Q: What surface of the target does this binder cover?

A: A helical patch built around a tryptophan, plus neighboring loops and strands, on a bacterial DUF3489 domain-containing protein. All structures here, and all verdicts on binding, are computed rather than measured.

Q: The target's sequence is: MASEKIEVENVNHPGKTNRVDAAKYRAARAAMLKLLPKKAPGMTQHEMMVAMRDALPESLFPGTTTSWWMKTVQLDLEAKGLVVREATKPLRWRKK

The starting 76-residue minibinder is: MKKFKELSPEEQYVYAMREIYELARKTRGMSLEERRKLVKAKVRYYKRLSKKYGGQAGFFDEVEESVDDLIDEVDQ

Predicted structure:
Amino acid sequence: MASEKIEVENVNHPGKTNRVDAAKYRAARAAMLKLLPKKAPGMTQHEMMVAMRDALPESLFPGTTTSWWMKTVQLDLEAKGLVVREATKPLRWRKK
Amino acid sequence: MKKFKELSPEEQYVYAMREIYELARKTRGMSLEERRKLVKAKVRYYKRLSKKYGGQAGFFDEVEESVDDLIDEVDQ
Repeated sequence: MASEKIEVENVNHPGKTNRVDAAKYRAARAAMLKLLPKKAPGMTQHEMMVAMRDALPESLFPGTTTSWWMKTVQLDLEAKGLVVREATKPLRWRKK
Repeated sequence: MKKFKELSPEEQYVYAMREIYELARKTRGMSLEERRKLVKAKVRYYKRLSKKYGGQAGFFDEVEESVDDLIDEVDQ
């Protein structure tokens, strides 16, 4: 039985989508939306990666694969306007 | 170790980022300009590999834009 796929966007490549595992995407999306603050300036990429790794189950995200899923979800939600990057140094992300 | 083409897109990204951070660390003592050049070249190398072997090459564009931040991070 093939696993369900879902299309995701990348804010840096408008109009292009990729298909990813739906169960992994949904788990990563829920985790990111829970950890990101709404108040500026938000979290750095490193802070998000650490928090996501702590939040996501090893059985679904073996090894350190969470960083790929963190990036996948972040770029998709940013394309959809649910996540905003702040032009701090380093860059930070928050919920809109 | 597995060949890069045998890695999943997730594994490719993890491997590439580890190598990029390691280069940033190894180049401590060089000027920022030299470190930036070397680290950007490695990011571009992994973008090409990811594109060749079906990974998410577009993720590396953002990494390339963030090289100065990455260098600052490893110097902390």

Up, down, or flat: binding after G58M/E62D?

A: Up, by prediction, making this the running best. Both mutations lie in the binder's loop before helix 3. G58 hardly reaches the target, whereas M58 rests against its H13 and K16. The shorter D62 keeps the salt bridges to target K71 and R85 and adds a hydrogen bond to N12, though binder D69 loses its bridge to target K89. Either mutation could be responsible.

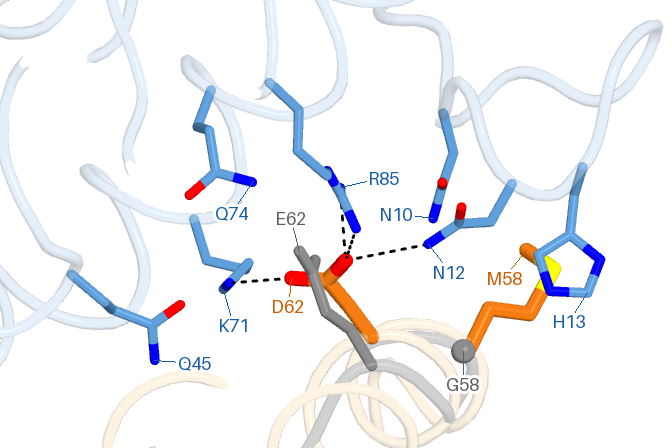
G58M/E62D near target N12, H13, K71 and R85, with old side chains gray, new ones orange and target residues blue. Dashes in these pictures mark polar contacts in a single prediction; only those that persist from model to model count as bonds in the text.

Q: Any binding penalty from adding Q56T?

A: None; it's a large predicted bonus, and it carries forward. This loop position trades a hydrogen bond to target N18 for one to W68, the central tryptophan. Binder D62 and E65 also gain packing against target K71 and L91, respectively. A short polar side chain may let the loop sit closer.

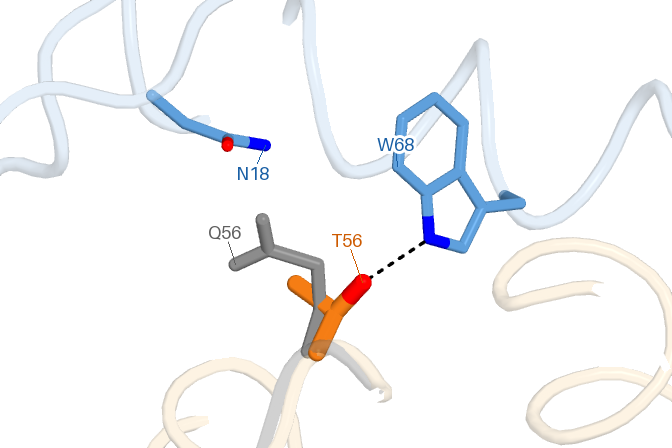
Q56T beside target N18 and W68.

Q: Does Y13R bring stronger binding than the running best?

A: No, predicted binding weakens sharply. Y13, in binder helix 1, lies against target S67 and W68, while the arginine design cannot be placed reliably. A flexible, charged chain is probably a poor substitute for that aromatic ring.

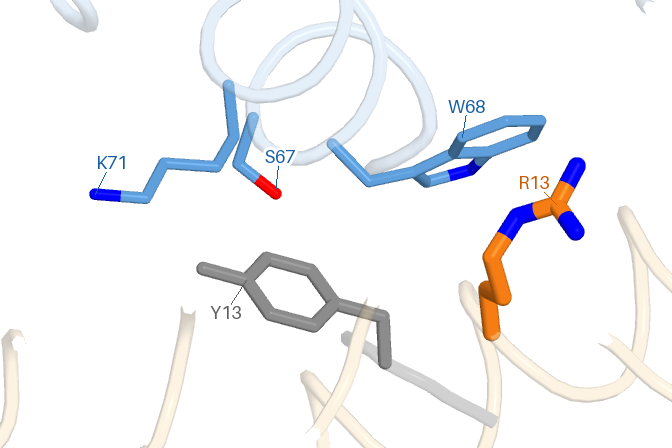
Y13R beside target S67, W68 and K71.

Q: Is binding up, down, or flat after D62Y?

A: Far down, in the prediction. Tyrosine touches target Q45, K71 and W93, but gives up aspartate's hydrogen bond to N12 and salt bridges to K71 and R85. Binder helix 3 also loses contacts with target L91. This site seems to prefer a small acid to a bulky ring.

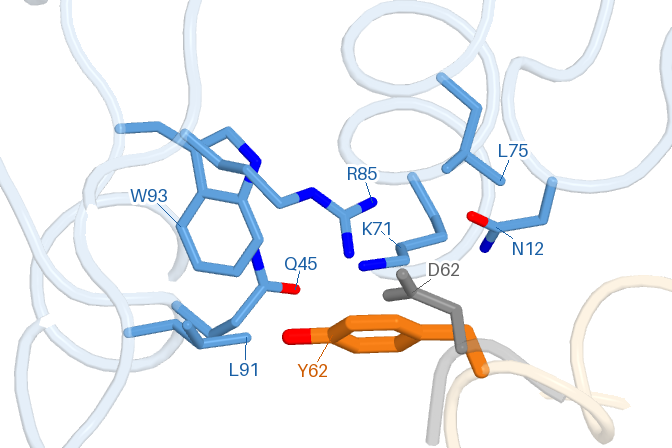
D62Y among target N12, Q45, K71, R85 and W93.

Q: Any penalty from V14S/T56F/D62Y/D69Y?

A: Yes, a heavy predicted one, with no dependable binding arrangement. The replaced residues contact target T64, W68, R85 and K89, among others. D62Y is damaging alone, so the other mutations' shares are unknown.

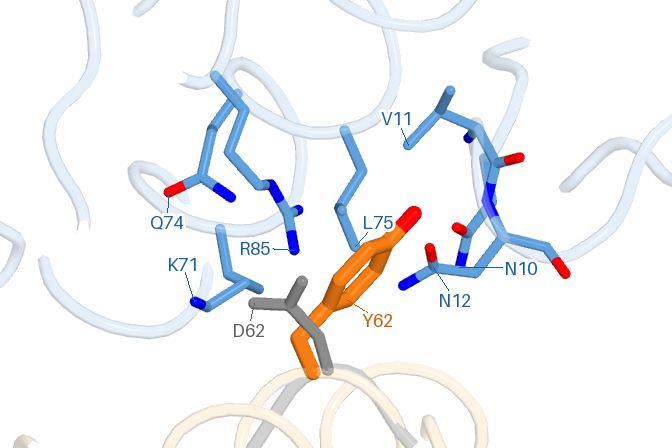
D62Y, overlaid on the earlier design's pose, near target N12, K71 and R85.

Q: Does E10D/Y13R/S66D/D69E strengthen binding?

A: No, modelled binding is far weaker, and the binder's placement is uncertain. In the running best, E10 lies against target T65 and W68, S66 grazes Q45 and L91, and D69 engages K89, P90 and L91. Y13R could explain the drop by itself.

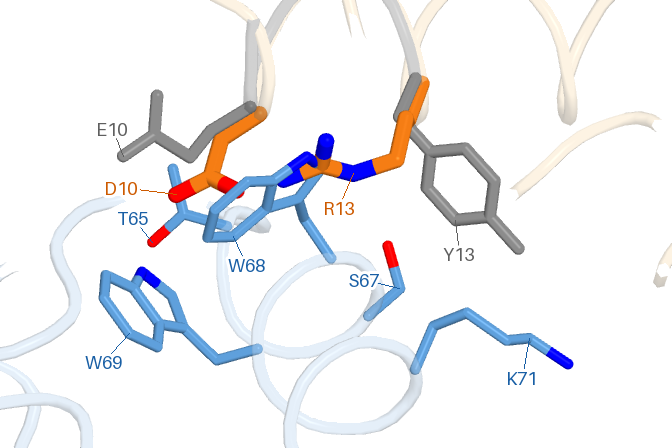
E10D/Y13R, overlaid on the earlier design's pose, near target T65, S67 and W68.

Q: Up, down, or flat after V63S?

A: Predicted binding goes up, and this design becomes the running best. Neither side chain at this loop position steadily touches the target, so the effect is presumably indirect, perhaps through loop shape. Binder Y13 now reaches target K71, and M58 gains a backbone hydrogen bond to target N10. Binder D61 switches its hydrogen bond from target H13 to N12, while binder D62 loses its packing and salt bridge with K71.

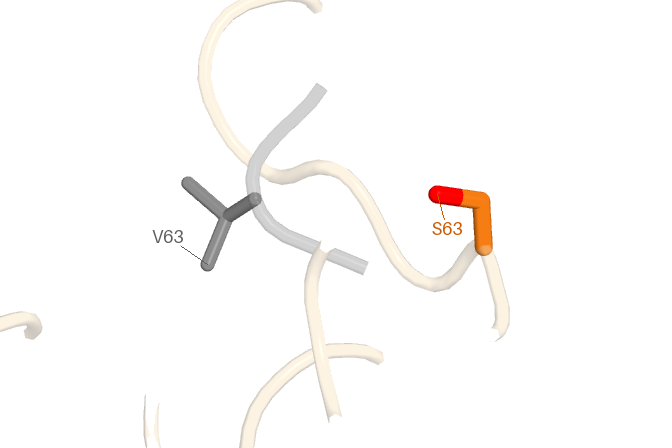
V63S, with the old binder overlaid on the new pose and no target residue near enough to draw.

Q: Does Y13H carry a penalty?

A: Yes, a large one is predicted. Tyrosine spans target S67, W68 and K71, but histidine reaches only W68. New contacts elsewhere, including a salt bridge from binder E10 to target K24, don't compensate. Ring size appears to matter.

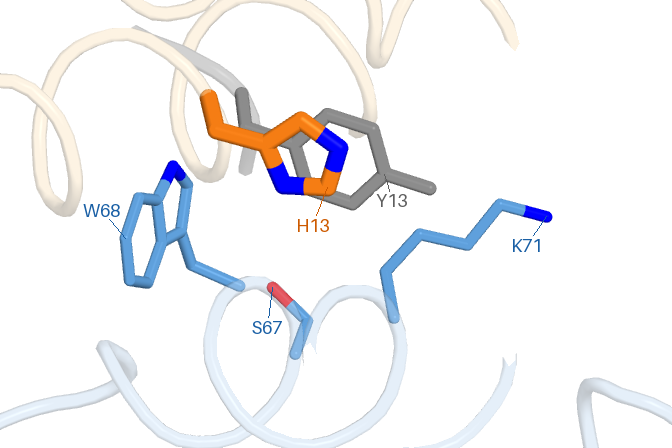
Y13H beside target S67, W68 and K71.

Q: Does V14A/S50I/T56P/M58D bind more strongly than the running best?

A: No, it is expected to bind much more weakly. Binder A14 still touches target T64, and position 50 stays off the interface. P56 loses the hydrogen bond to target W68, and D58 gains a salt bridge to target K16 but loses the backbone bond to N10. Binder E65 also lets go of target R85 and L91. The loop mutations are plausible culprits, though this design isolates neither.

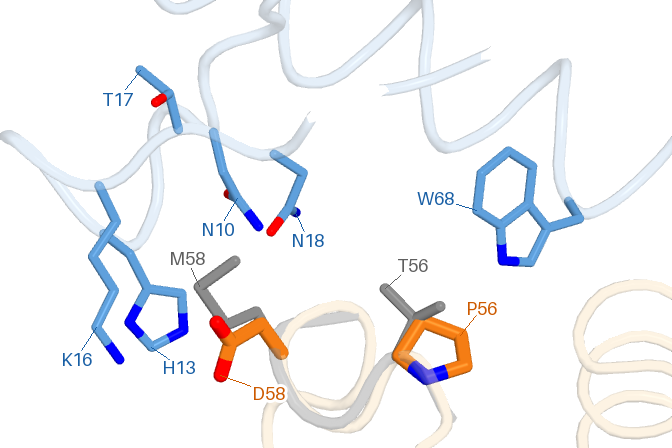
T56P/M58D near target N10, H13, K16 and W68.

Q: Which way does binding go with F4Y/Y13H/L32E/K42L?

A: Steeply down, as modelled. Binder positions 4, 32 and 42 have no stable target contact before or after. Histidine at 13 again misses target S67 and K71, which may be explanation enough.

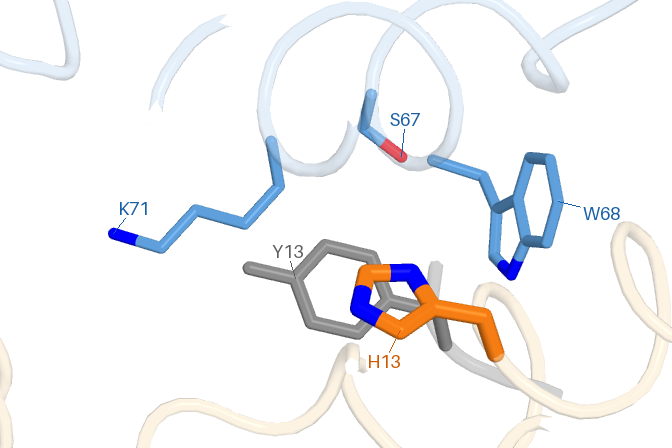
Y13H with target S67, W68 and K71.

Q: Any cost to E10L/V14T?

A: Yes, a large computed cost, and no trustworthy pose emerges. In the running best, these helix 1 positions cover target T64, T65 and W68. One mutation removes a charge and the other adds a hydroxyl, but their effects can't be separated.

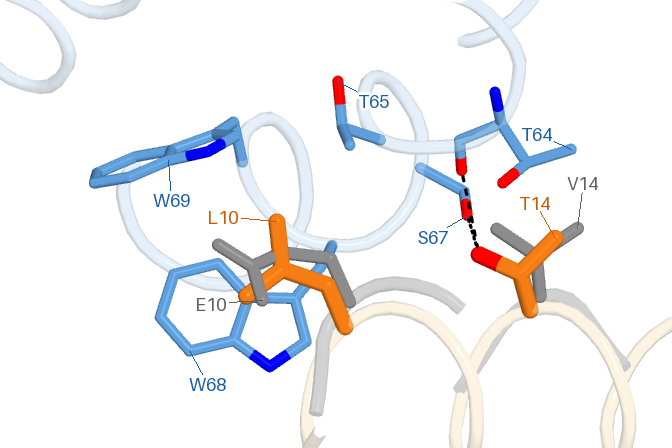
E10L/V14T near target T64, T65 and W68.

Q: Does M58F bring stronger binding?

A: No, predicted binding weakens. Phenylalanine keeps the backbone bond to target N10 and the contact with H13, but leaves K16 to lean on N10 and N18. Flexible methionine may fit this polar surface better than a rigid ring.

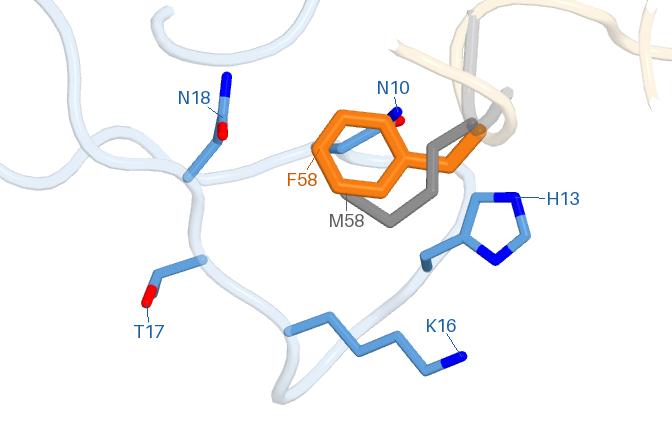
M58F among target N10, H13, K16 and N18.

Q: Up, down, or flat with Y21H?

A: About flat, by prediction, so the running best stands. Y21, in binder helix 1, only brushes target Q45, and histidine makes no lasting contact. Binder D61 loses its hydrogen bond to target N12 at little apparent cost.

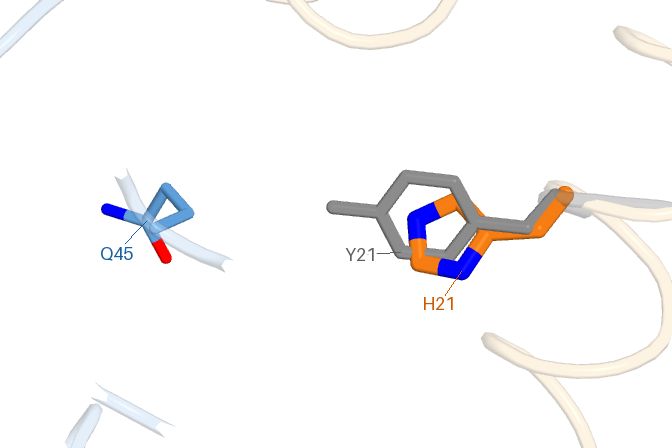
Y21H near target Q45.

Q: Any penalty from T56P alone?

A: Yes, a severe predicted penalty. Threonine both touches and hydrogen-bonds to target W68, whereas the proline design finds no convincing fit. Proline cannot donate a hydrogen bond and restricts the backbone, and either could upset this loop.

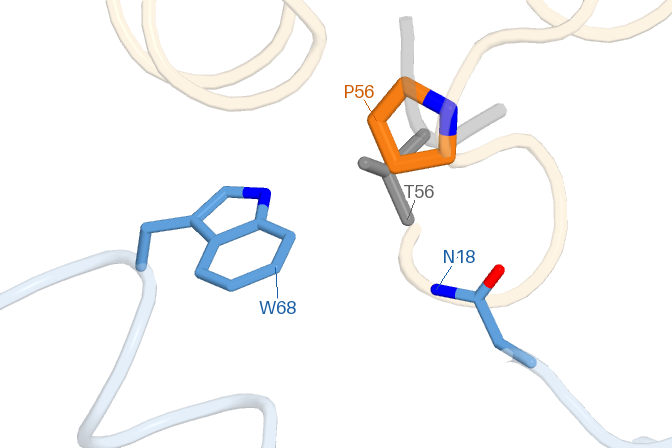
T56P beside target N18 and W68.

Q: Does V14A/R18N/F59L/D69N bind more strongly than the running best?

A: Yes, stronger binding is predicted, and all four carry forward. Binder A14 and N69 preserve contacts with target T64 and L91, respectively, and binder position 18 remains off the interface. L59 keeps target W68 and K71 but loses T72 and L75. Elsewhere, binder M58 shifts its packing from target K16 to N10, and binder E73 picks up target Q45. These contacts don't clearly explain the gain.

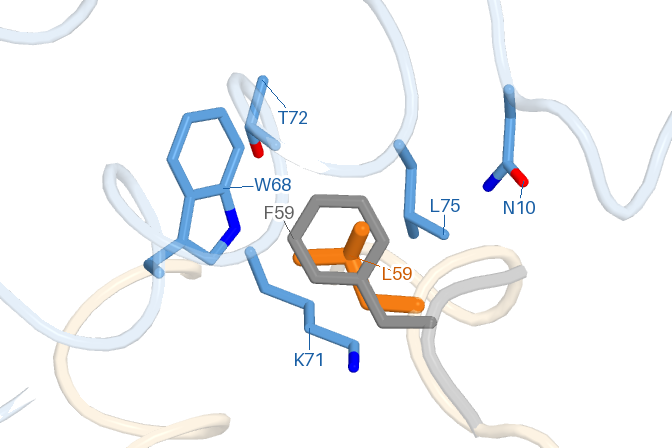
F59L near target W68, K71, T72 and L75.

Q: Up, down, or flat: binding after L59F/D72A?

A: Essentially flat in the prediction, so neither is kept. F59 regains target T72 and L75, while binder M58 loses its packing against target N10. In binder helix 3, A72 touches target K89 and P90 just as aspartate does. Both positions look tolerant, unless the effects cancel.

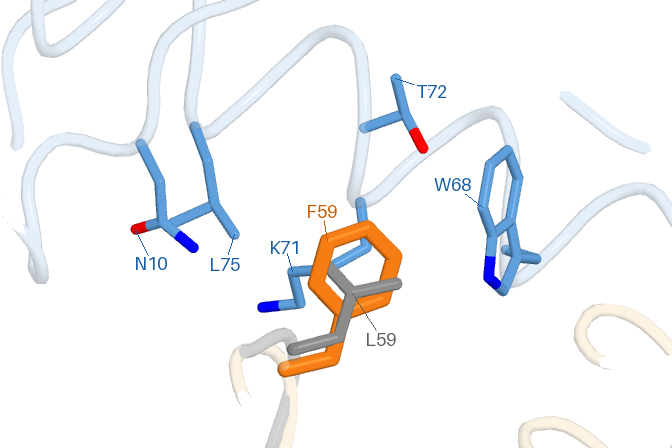
L59F near target W68, K71, T72 and L75.

Q: Which design is best overall?

A: The one carrying V14A/R18N/Q56T/G58M/F59L/E62D/V63S/D69N. It is predicted to bind far better than the start, with a confidently modelled interface.

Its sequence is: MKKFKELSPEEQYAYAMNEIYELARKTRGMSLEERRKLVKAKVRYYKRLSKKYGGTAMLFDDSEESVDNLIDEVDQ

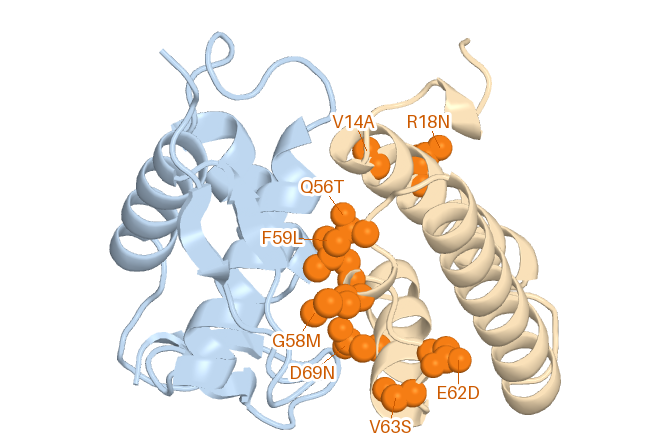
The final complex, with the target pale blue, the binder pale orange and side chains that differ from the start as orange spheres.

Q: What does this target want from a binder?

A: The predictions favor surrounding target W68 with binder E10, a tyrosine at 13, a small hydrogen-bonding threonine at 56, and leucine or phenylalanine at 59. Alanine at 14 seems enough to cover target T64. They also favor flexible methionine at 58 against target N10 and H13, and serine at 63 in the same loop. Along helix 3, polar and acidic residues complete the interface: E65 pairs with target R85, N69 bonds to the backbone of target L91, and E73 to that of target Q45 and H46.

On the binder, the predictions argue against arginine or histidine at 13, proline at 56 and, less strongly, phenylalanine at 58. At 62 they much prefer aspartate to tyrosine, even though D62 is not among the final design's main contacts.